# Interface replacements in a minibinder against a bacterial ferritin-like protein

The starting design is an 82-residue minibinder that lays two helices across a mostly helical surface of its target, a bacterial ferritin-like domain-containing protein.

Target sequence: MPAVTPKPVKTSDEAEDMLRFDLENEKETIRNYRRRIKQADELNEFALGEDLREILRDEQDHLNALATALGIDTPDPGIAD

Starting binder: SLRELLRQHVAEILQAARVERERAELAGEPFVMSDELRDHVRKGFRILRRHYRLAEDDPELQRAIEDLEEELEARLEEIESN

This is the structural model for those sequences.
């Protein structure tokens, strides 16, 4: 019998692919919130800035969890244009 | 302007929802909002409602925020249906 059970390997590869998809989207989300927070501060919209920081904190926790699931160090998302 | 920042915030929530829908389509599964997306959406509506209340002497801004809340709800329903 050749390698007749590729499905478990494909399932594992599919899970890793979905985690990497999630990781890249989470990095982009964090970049966008970093930029919005900076813009809110520049406009003295401090109440909005506080609300956005709460969201950013949760998204950073999510990024850390995704990196842990992938077995990598948490990447630095940077700041969106 | 505060109006533009709130609009961009709504756009970011909608993009997050579209990404999760795309993820479900790639997996061949029906779209069901994750707990993370539901929490993100909840916070999005909370932000709109807070700033509606803070705009007490700015009826033009209050109307813009009402329009954003309606848009967010309608676009989320579209994403869930498509």
């Amino acid at each position: 019998m050749p390698a007749v059970t590729p499905k478990p390997v494909k399932t594992s590869d599919e899970a890793e692919d979905m985690l990497r998809f999630d990781l890249e989207n989470e990095k982009e989300t964090i970049r966008n919130y970093r930029r919005r927070i900076k813009q809110a501060d520049e406009l003295n919209e401090f109440a909005l800035g506080e609300d956005l920081r709460e969201i950013l904190r949760d998204e950073q926790d999510h990024l850390n969890a995704l990196a842990t699931a992938l077995g990598i160090d948490t990447p630095d998302p940077g700041i969106a244009d | 302007s505060l109006r533009e920042l709130l609009r961009q915030h709504v756009a970011e929530i909608l993009q997050a929802a579209r990404v999760e829908r795309e993820r479900a389509e790639l997996a061949g599964e029906p779209f069901v909002m994750s707990d993370e997306l539901r929490d993100h959406v909840r916070k999005g509506f909370r932000i709109l409602r807070r700033h509606y209340r803070l705009a007490e002497d700015d009826p033009e801004l209050q109307r813009a925020i009402e329009d954003l809340e309606e848009e967010l709800e309608a676009r989320l329903e579209e994403i869930e249906s498509n």

Below, target residues are always labelled as such, and all others belong to the binder. Near the start of helix 1, L5 nestles against target Q39, A40, L43 and L48. In the middle, Q8 and E12 engage target R36, and at the far end V19, E22, R23 and L26 gather around target F21. Helix 2 faces an acidic stripe, pairing K43, R46 and R50 with target D58, E54 and D51, respectively.

All structures and outcomes here are computed, and none has been confirmed by experiment. Each design is made from, and compared with, the best one so far, called the template.

## I13W

When I13W is introduced into the starting design, predicted binding declines. I13, on helix 1, only grazes target Y33, and the much larger tryptophan does no more. Elsewhere Q8 gains a hydrogen bond to target Q39, but L5 loses its packing against target L43, as does K43 against target I55. The bulk may be shifting the fit without adding useful contact.

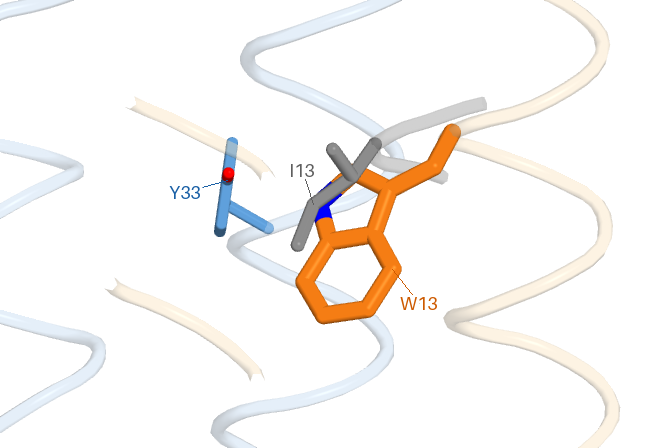
I13W beside target Y33, with the old side chain in gray, the new one in orange and the target in blue. Only one of the repeated predictions is pictured each time, with dashes for its possible hydrogen bonds; the description keeps to bonds found in a majority of the models.

## E36T/K43Y

Once E36T/K43Y is introduced, the binder is predicted to hold more weakly. Both positions are on helix 2, and position 36 has no stable target contact before or after. Tyrosine at 43 lies against target E54 and I55 but, being uncharged, gives up lysine's salt bridge to target D58. E22 also leaves target F21. The lost charge pair is a plausible cause, though this design cannot separate the replacements.

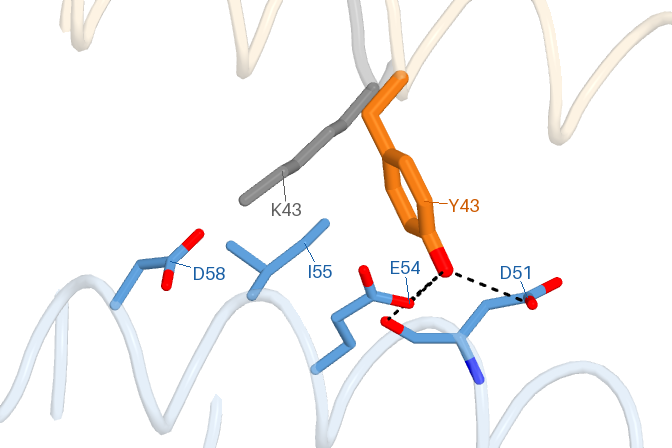
K43Y with target D51, E54, I55 and D58.

## L26Q/R46K

Due to L26Q/R46K, the modelled interaction is undermined. Polar glutamine drops the contact L26 makes with the ring of target F21. Lysine at 46 keeps the charge but not the salt bridge to target E54, perhaps for lack of reach. V19 and E22 also lose their packing against target N25 and F21, respectively. Either replacement could be responsible.

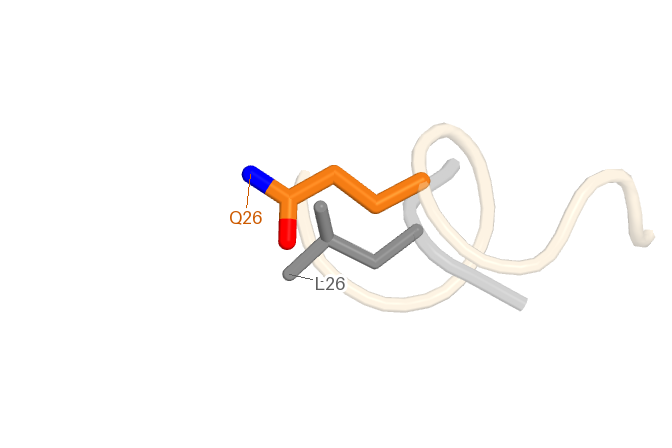
L26Q, with the old binder laid onto the new pose and no target residue near enough to draw.

## I47V

By the model's reckoning, the I47V variant is a stronger binder than the template. Both side chains sit on helix 2 against target D51, so the contacts do not explain the gain. Valine is one carbon smaller and may simply fit more comfortably. I47V is carried forward.

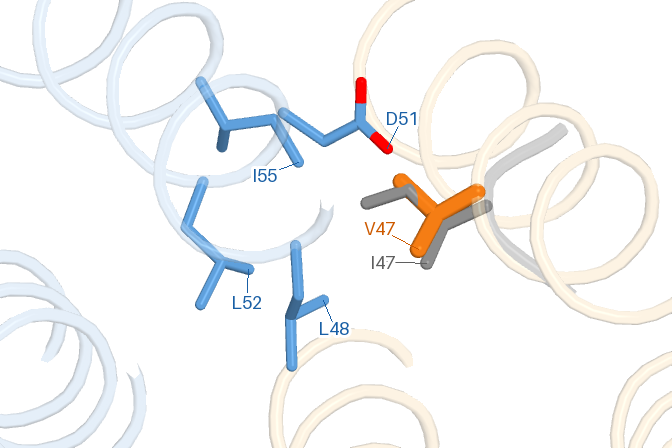
I47V with target L48, D51, L52 and I55.

## H40Y

Judged against the template, H40Y confers diminished predicted binding. On helix 2, tyrosine keeps histidine's hydrogen bond and packing with target Y33 and also reaches target I55, while H9 gains a hydrogen bond to target Y33. However, K43 comes off target I55. The larger ring may be displacing a useful neighbor, so added contacts need not mean a better design.

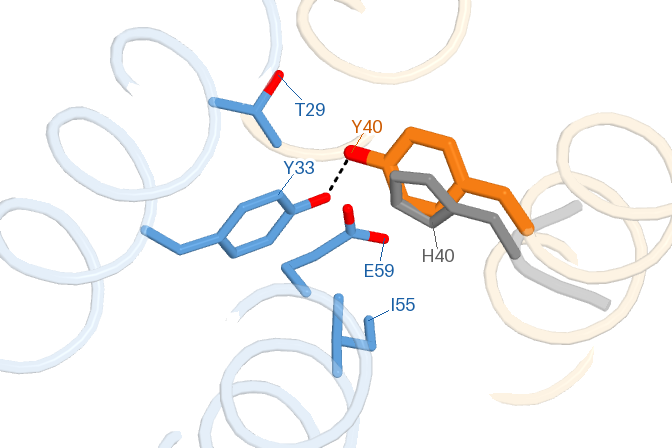
H40Y with target T29, Y33, I55 and E59.

## K43R

Our model estimates that K43R diminishes binding. Like lysine, arginine rests on target I55 and pairs with target D58, and D39 is no longer close to that like charge. These contacts leave the decline unexplained, but positive charge alone appears insufficient at 43.

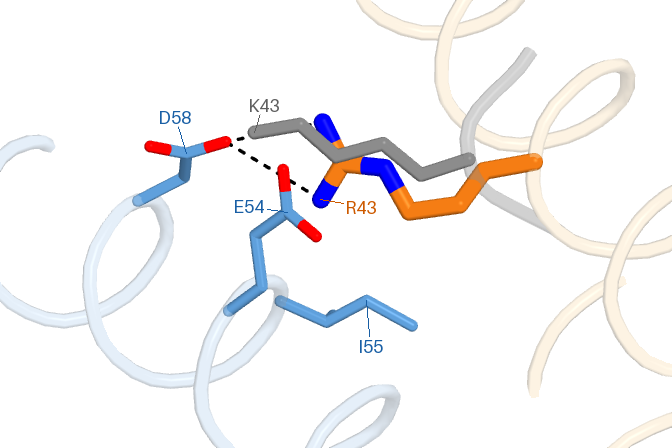
K43R with target E54, I55 and D58.

## E12K/V19A

When E12K/V19A is introduced into the template, predicted binding declines sharply. Beforehand, E12 touches target N32 and forms a salt bridge with target R36, while V19 meets target F21 and N25. The variant cannot be placed reliably, so its contacts are unknown. Lysine could repel target R36, but the smaller side chain at 19 cannot be ruled out from this design alone.

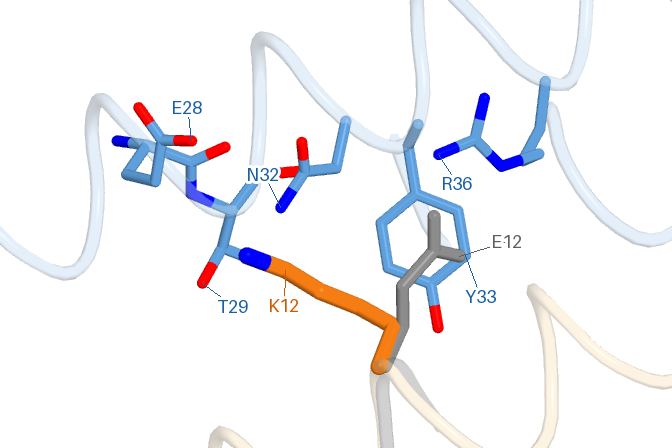
E12K, with the variant laid onto the earlier design's pose, near target E28, T29, N32, Y33 and R36.

## S1F/H9N

Once S1F/H9N is introduced, the design becomes a far weaker binder in the prediction. In the template, the terminal S1 brushes target L43, and H9 on helix 1 lightly touches target Y33, L52 and I55. No trustworthy pose emerges for the variant. A small polar asparagine may suit that largely hydrophobic patch poorly, though the bulky new terminus could also contribute.

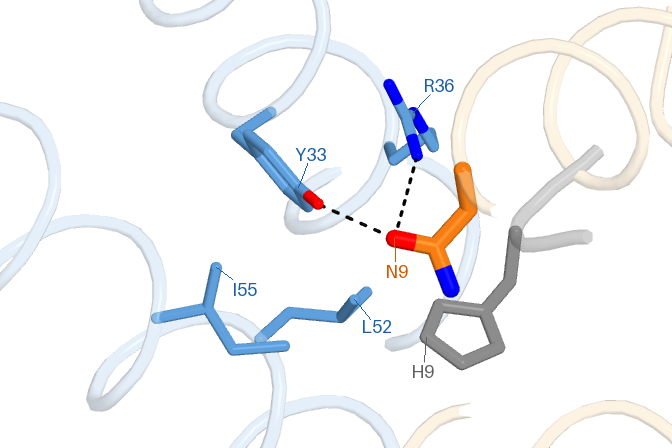
H9N with target Y33, R36, L52 and I55.

## D39T/L54V

Due to D39T/L54V, the computed interaction is weakened. On helix 2, threonine removes a negative charge near target D58, and valine loses the faint contact of L54 with target A47. L26 gains target M18 and K43 gains a salt bridge to target E54, but R50 and H51 lose their packing against target D51 and A47, respectively. Those losses may outweigh any relief from repulsion.

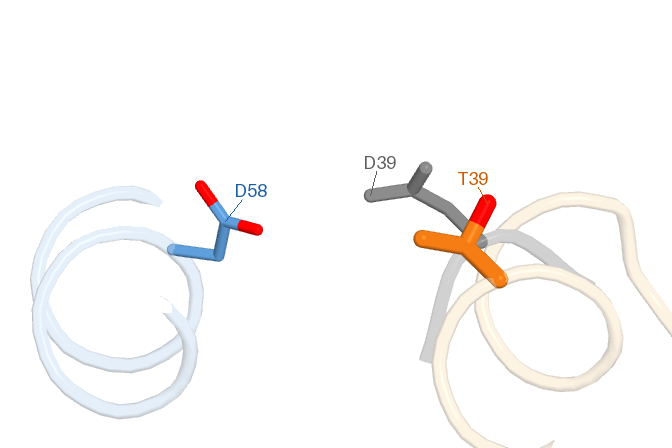
D39T beside target D58.

## K43H

By the model's reckoning, the K43H variant is a much weaker binder than the template. Histidine stays on target I55 and hydrogen-bonds to the backbone of target D51, while H9 settles against target Y33 and L52. But histidine is shorter than lysine and mostly neutral, and the salt bridge to target D58 disappears. Together with the tyrosine and arginine results, this suggests that both lysine's charge and its shape matter.

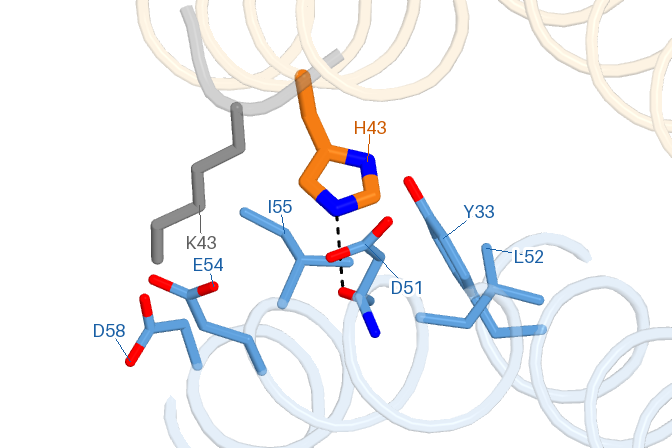
K43H with target Y33, D51, L52, E54, I55 and D58.

## V19A

Judged against the template, V19A confers improved predicted binding. Alanine keeps the contact with target N25 and gives up the one with target F21. The contacts offer no clear reason, although a smaller residue might ease crowding by that ring. V19A joins the template, and E12K now looks the likely cause of the large drop with E12K/V19A.

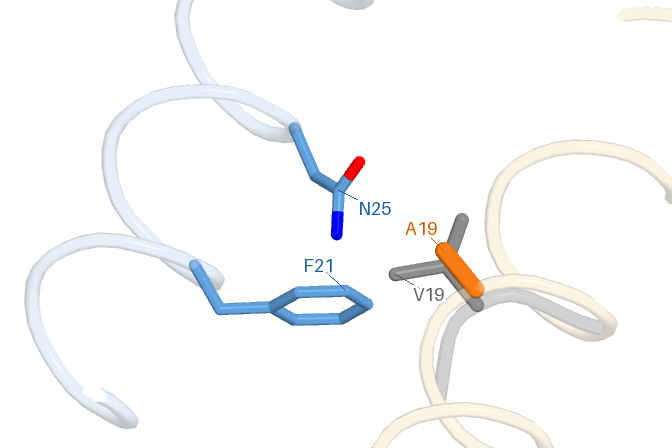
V19A with target F21 and N25.

## L26A

Our model estimates that L26A reduces binding. Alanine no longer reaches target F21, and E12 loses its packing against target R36. Glutamine also loses the ring contact, which suggests that this end of helix 1 benefits from a hydrophobic side chain with leucine's reach.

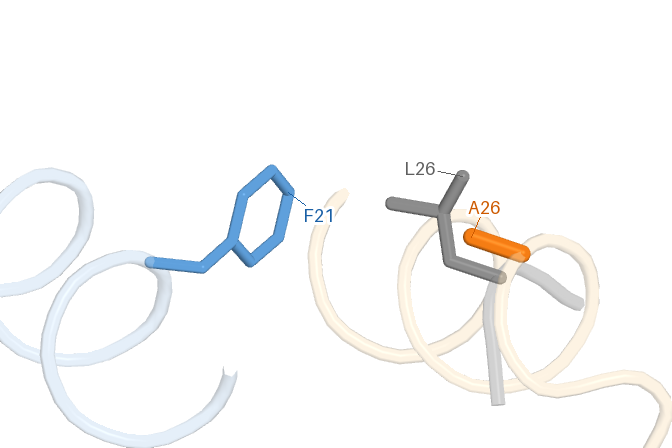
L26A beside target F21.

## R23K/E36G

When R23K/E36G is introduced into the template, predicted binding holds steady. Lysine reproduces arginine's packing with target M18, F21 and D22, along with the salt bridge to target D22. E36 touches target H62 in this template, and glycine gives that up at no evident net cost. Neither replacement is kept.

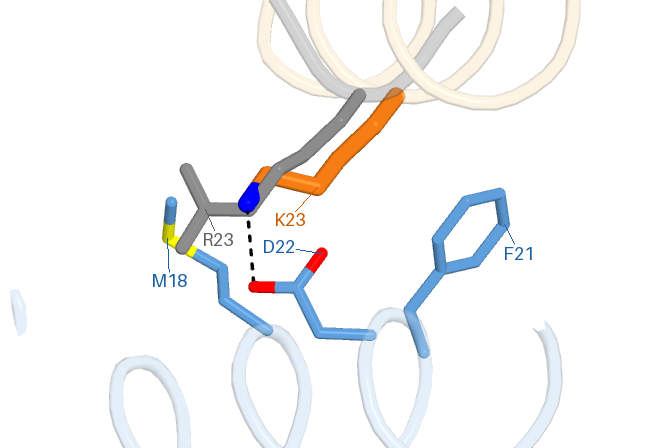
R23K with target M18, F21 and D22.

## E36T

Once E36T is introduced, the binder is expected to be neither tighter nor weaker. Threonine lies against target H62 as glutamate does, so the charge seems dispensable. This points to K43Y as the liability in E36T/K43Y, although that pair is built on an earlier template. E36 stays.

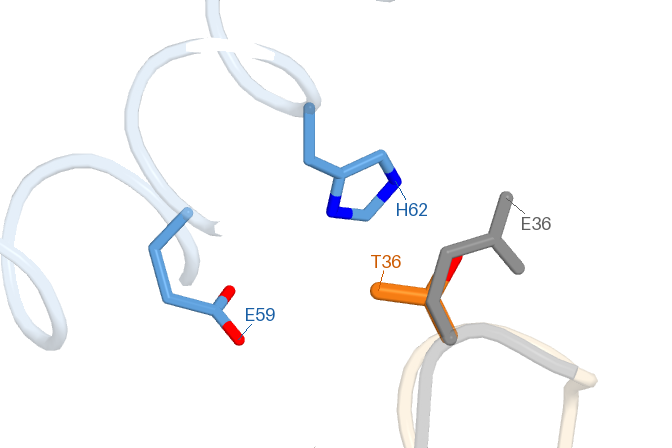
E36T with target E59 and H62.

## H9F

Due to H9F, the modelled interaction is reinforced. Where histidine only skims target Y33, L52 and I55, phenylalanine packs against them. A slightly larger, nonpolar ring probably matches this hydrophobic patch better and avoids burying polar atoms. That also fits the poor showing of the design containing H9N. H9F is carried forward.

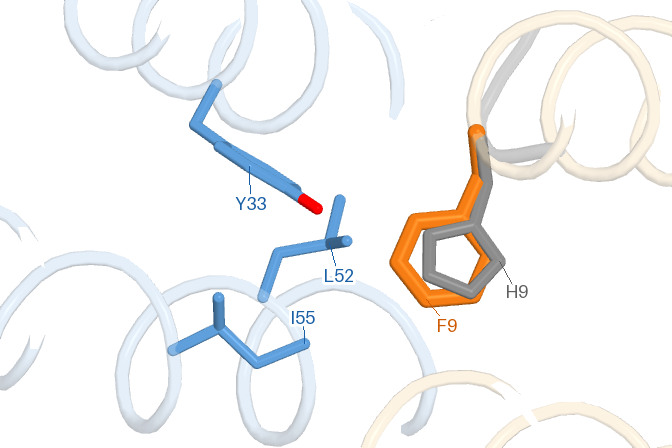
H9F with target Y33, L52 and I55.

## Q15K

By the model's reckoning, the Q15K variant is about as good a binder as the template. On helix 1, Q15 makes only glancing contact with target E28 and N32, whereas lysine forms a salt bridge with target E28. The pairing may do little more than repay the cost of shedding water. Q15K is not kept.

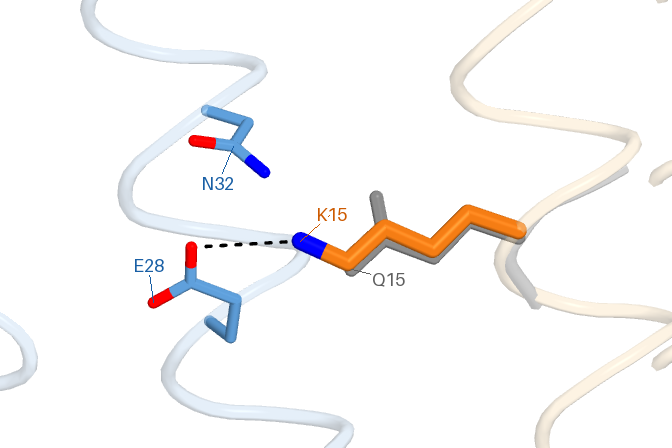
Q15K with target E28 and N32.

## L6I/I13M

Judged against the template, L6I/I13M confers no real change in predicted binding. These helix 1 positions lose their marginal contacts with target L48 and Y33, respectively. Q15 gains a hydrogen bond to target N32, while L5 leaves target L43, F9 leaves target I55, and R46 loses its salt bridge to target E54. The contacts do not explain why this costs so little. The template is unchanged.

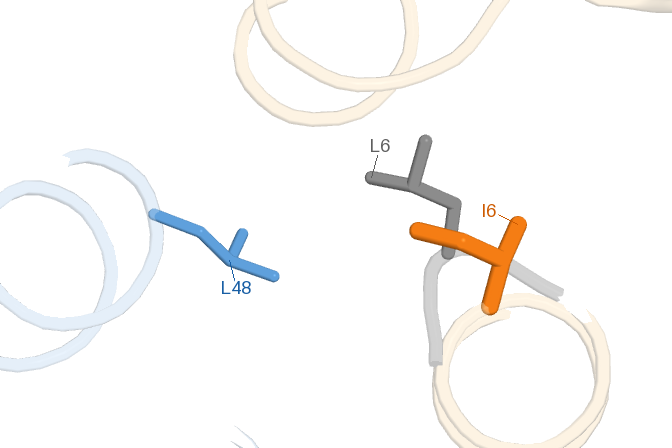
L6I beside target L48.

## Q15T

Our model estimates that Q15T leaves binding about the same. The shorter threonine has no stable target contact, suggesting that glutamine's light touch on target E28 and N32 contributes little. This replacement is not kept either.

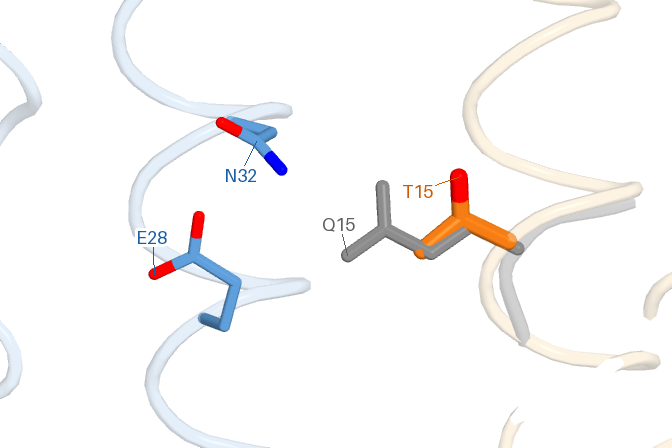
Q15T with target E28 and N32.

## E12T/Q15R

When E12T/Q15R is introduced into the template, predicted binding improves. Threonine gives up the packing and salt bridge with target R36, stays on target N32 and picks up target Y33. Arginine at 15 rests against target E28, without a salt bridge. Closer packing may more than repay the lost charge pair, and threonine, unlike lysine, puts no positive charge near target R36. Neither replacement is tested alone, so the credit goes to the pair, and both are kept.

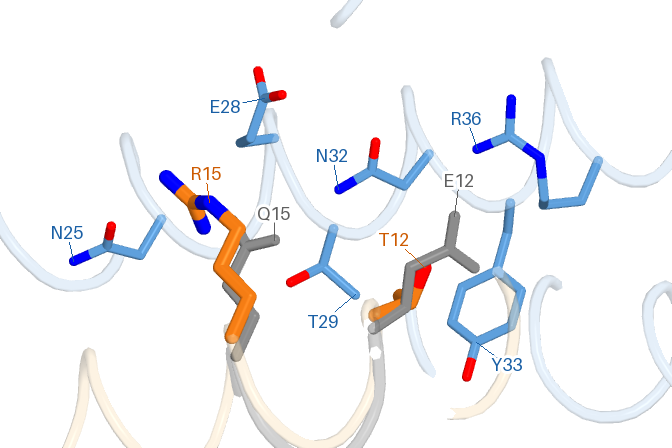
E12T/Q15R with target N25, E28, T29, N32, Y33 and R36.

## The final design: H9F/E12T/Q15R/V19A/I47V

The best design overall carries these five replacements. Its interface is modelled with confidence, and it is predicted to bind far better than the starting design.

Final binder: SLRELLRQFVATILRAARAERERAELAGEPFVMSDELRDHVRKGFRVLRRHYRLAEDDPELQRAIEDLEEELEARLEEIESN

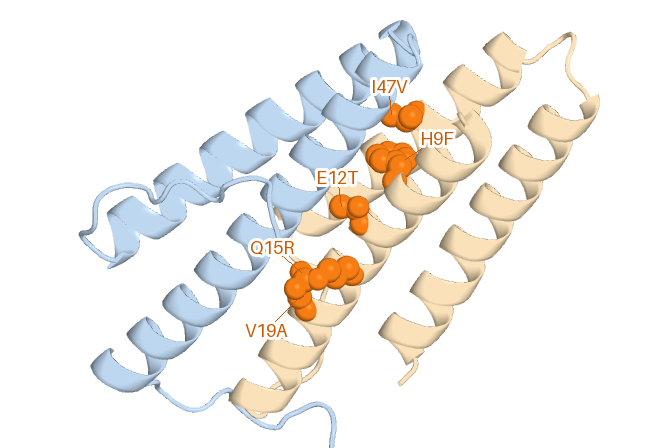
The whole final complex, with the target in pale blue, the binder in pale orange and the side chains that differ from the start as orange spheres.

## What this target wants from a binder

On helix 1, the predictions favor hydrophobic side chains at the target's nonpolar patches: phenylalanine at 9 against target Y33, L52 and I55, and leucine at 26 against target F21. Between them, they favor a small alanine at 19 and the combination of T12 with R15. Either arginine or lysine at 23 can pair with target D22. L5 and Q8 also sit in the interface, though alternatives are untested.

On helix 2, the favored design meets target D58, E54 and D51 with the positive K43, R46 and R50, and lysine beats every alternative tried at 43. Histidine is preferred to tyrosine at 40 and valine to isoleucine at 47, while position 36 appears tolerant.

The predictions argue against tryptophan at 13, shortening L26, replacing K43 and, probably, a positive charge at 12 or a small polar residue at 9. They seem to reward a side chain's fit to its own patch more than extra bulk or an extra salt bridge.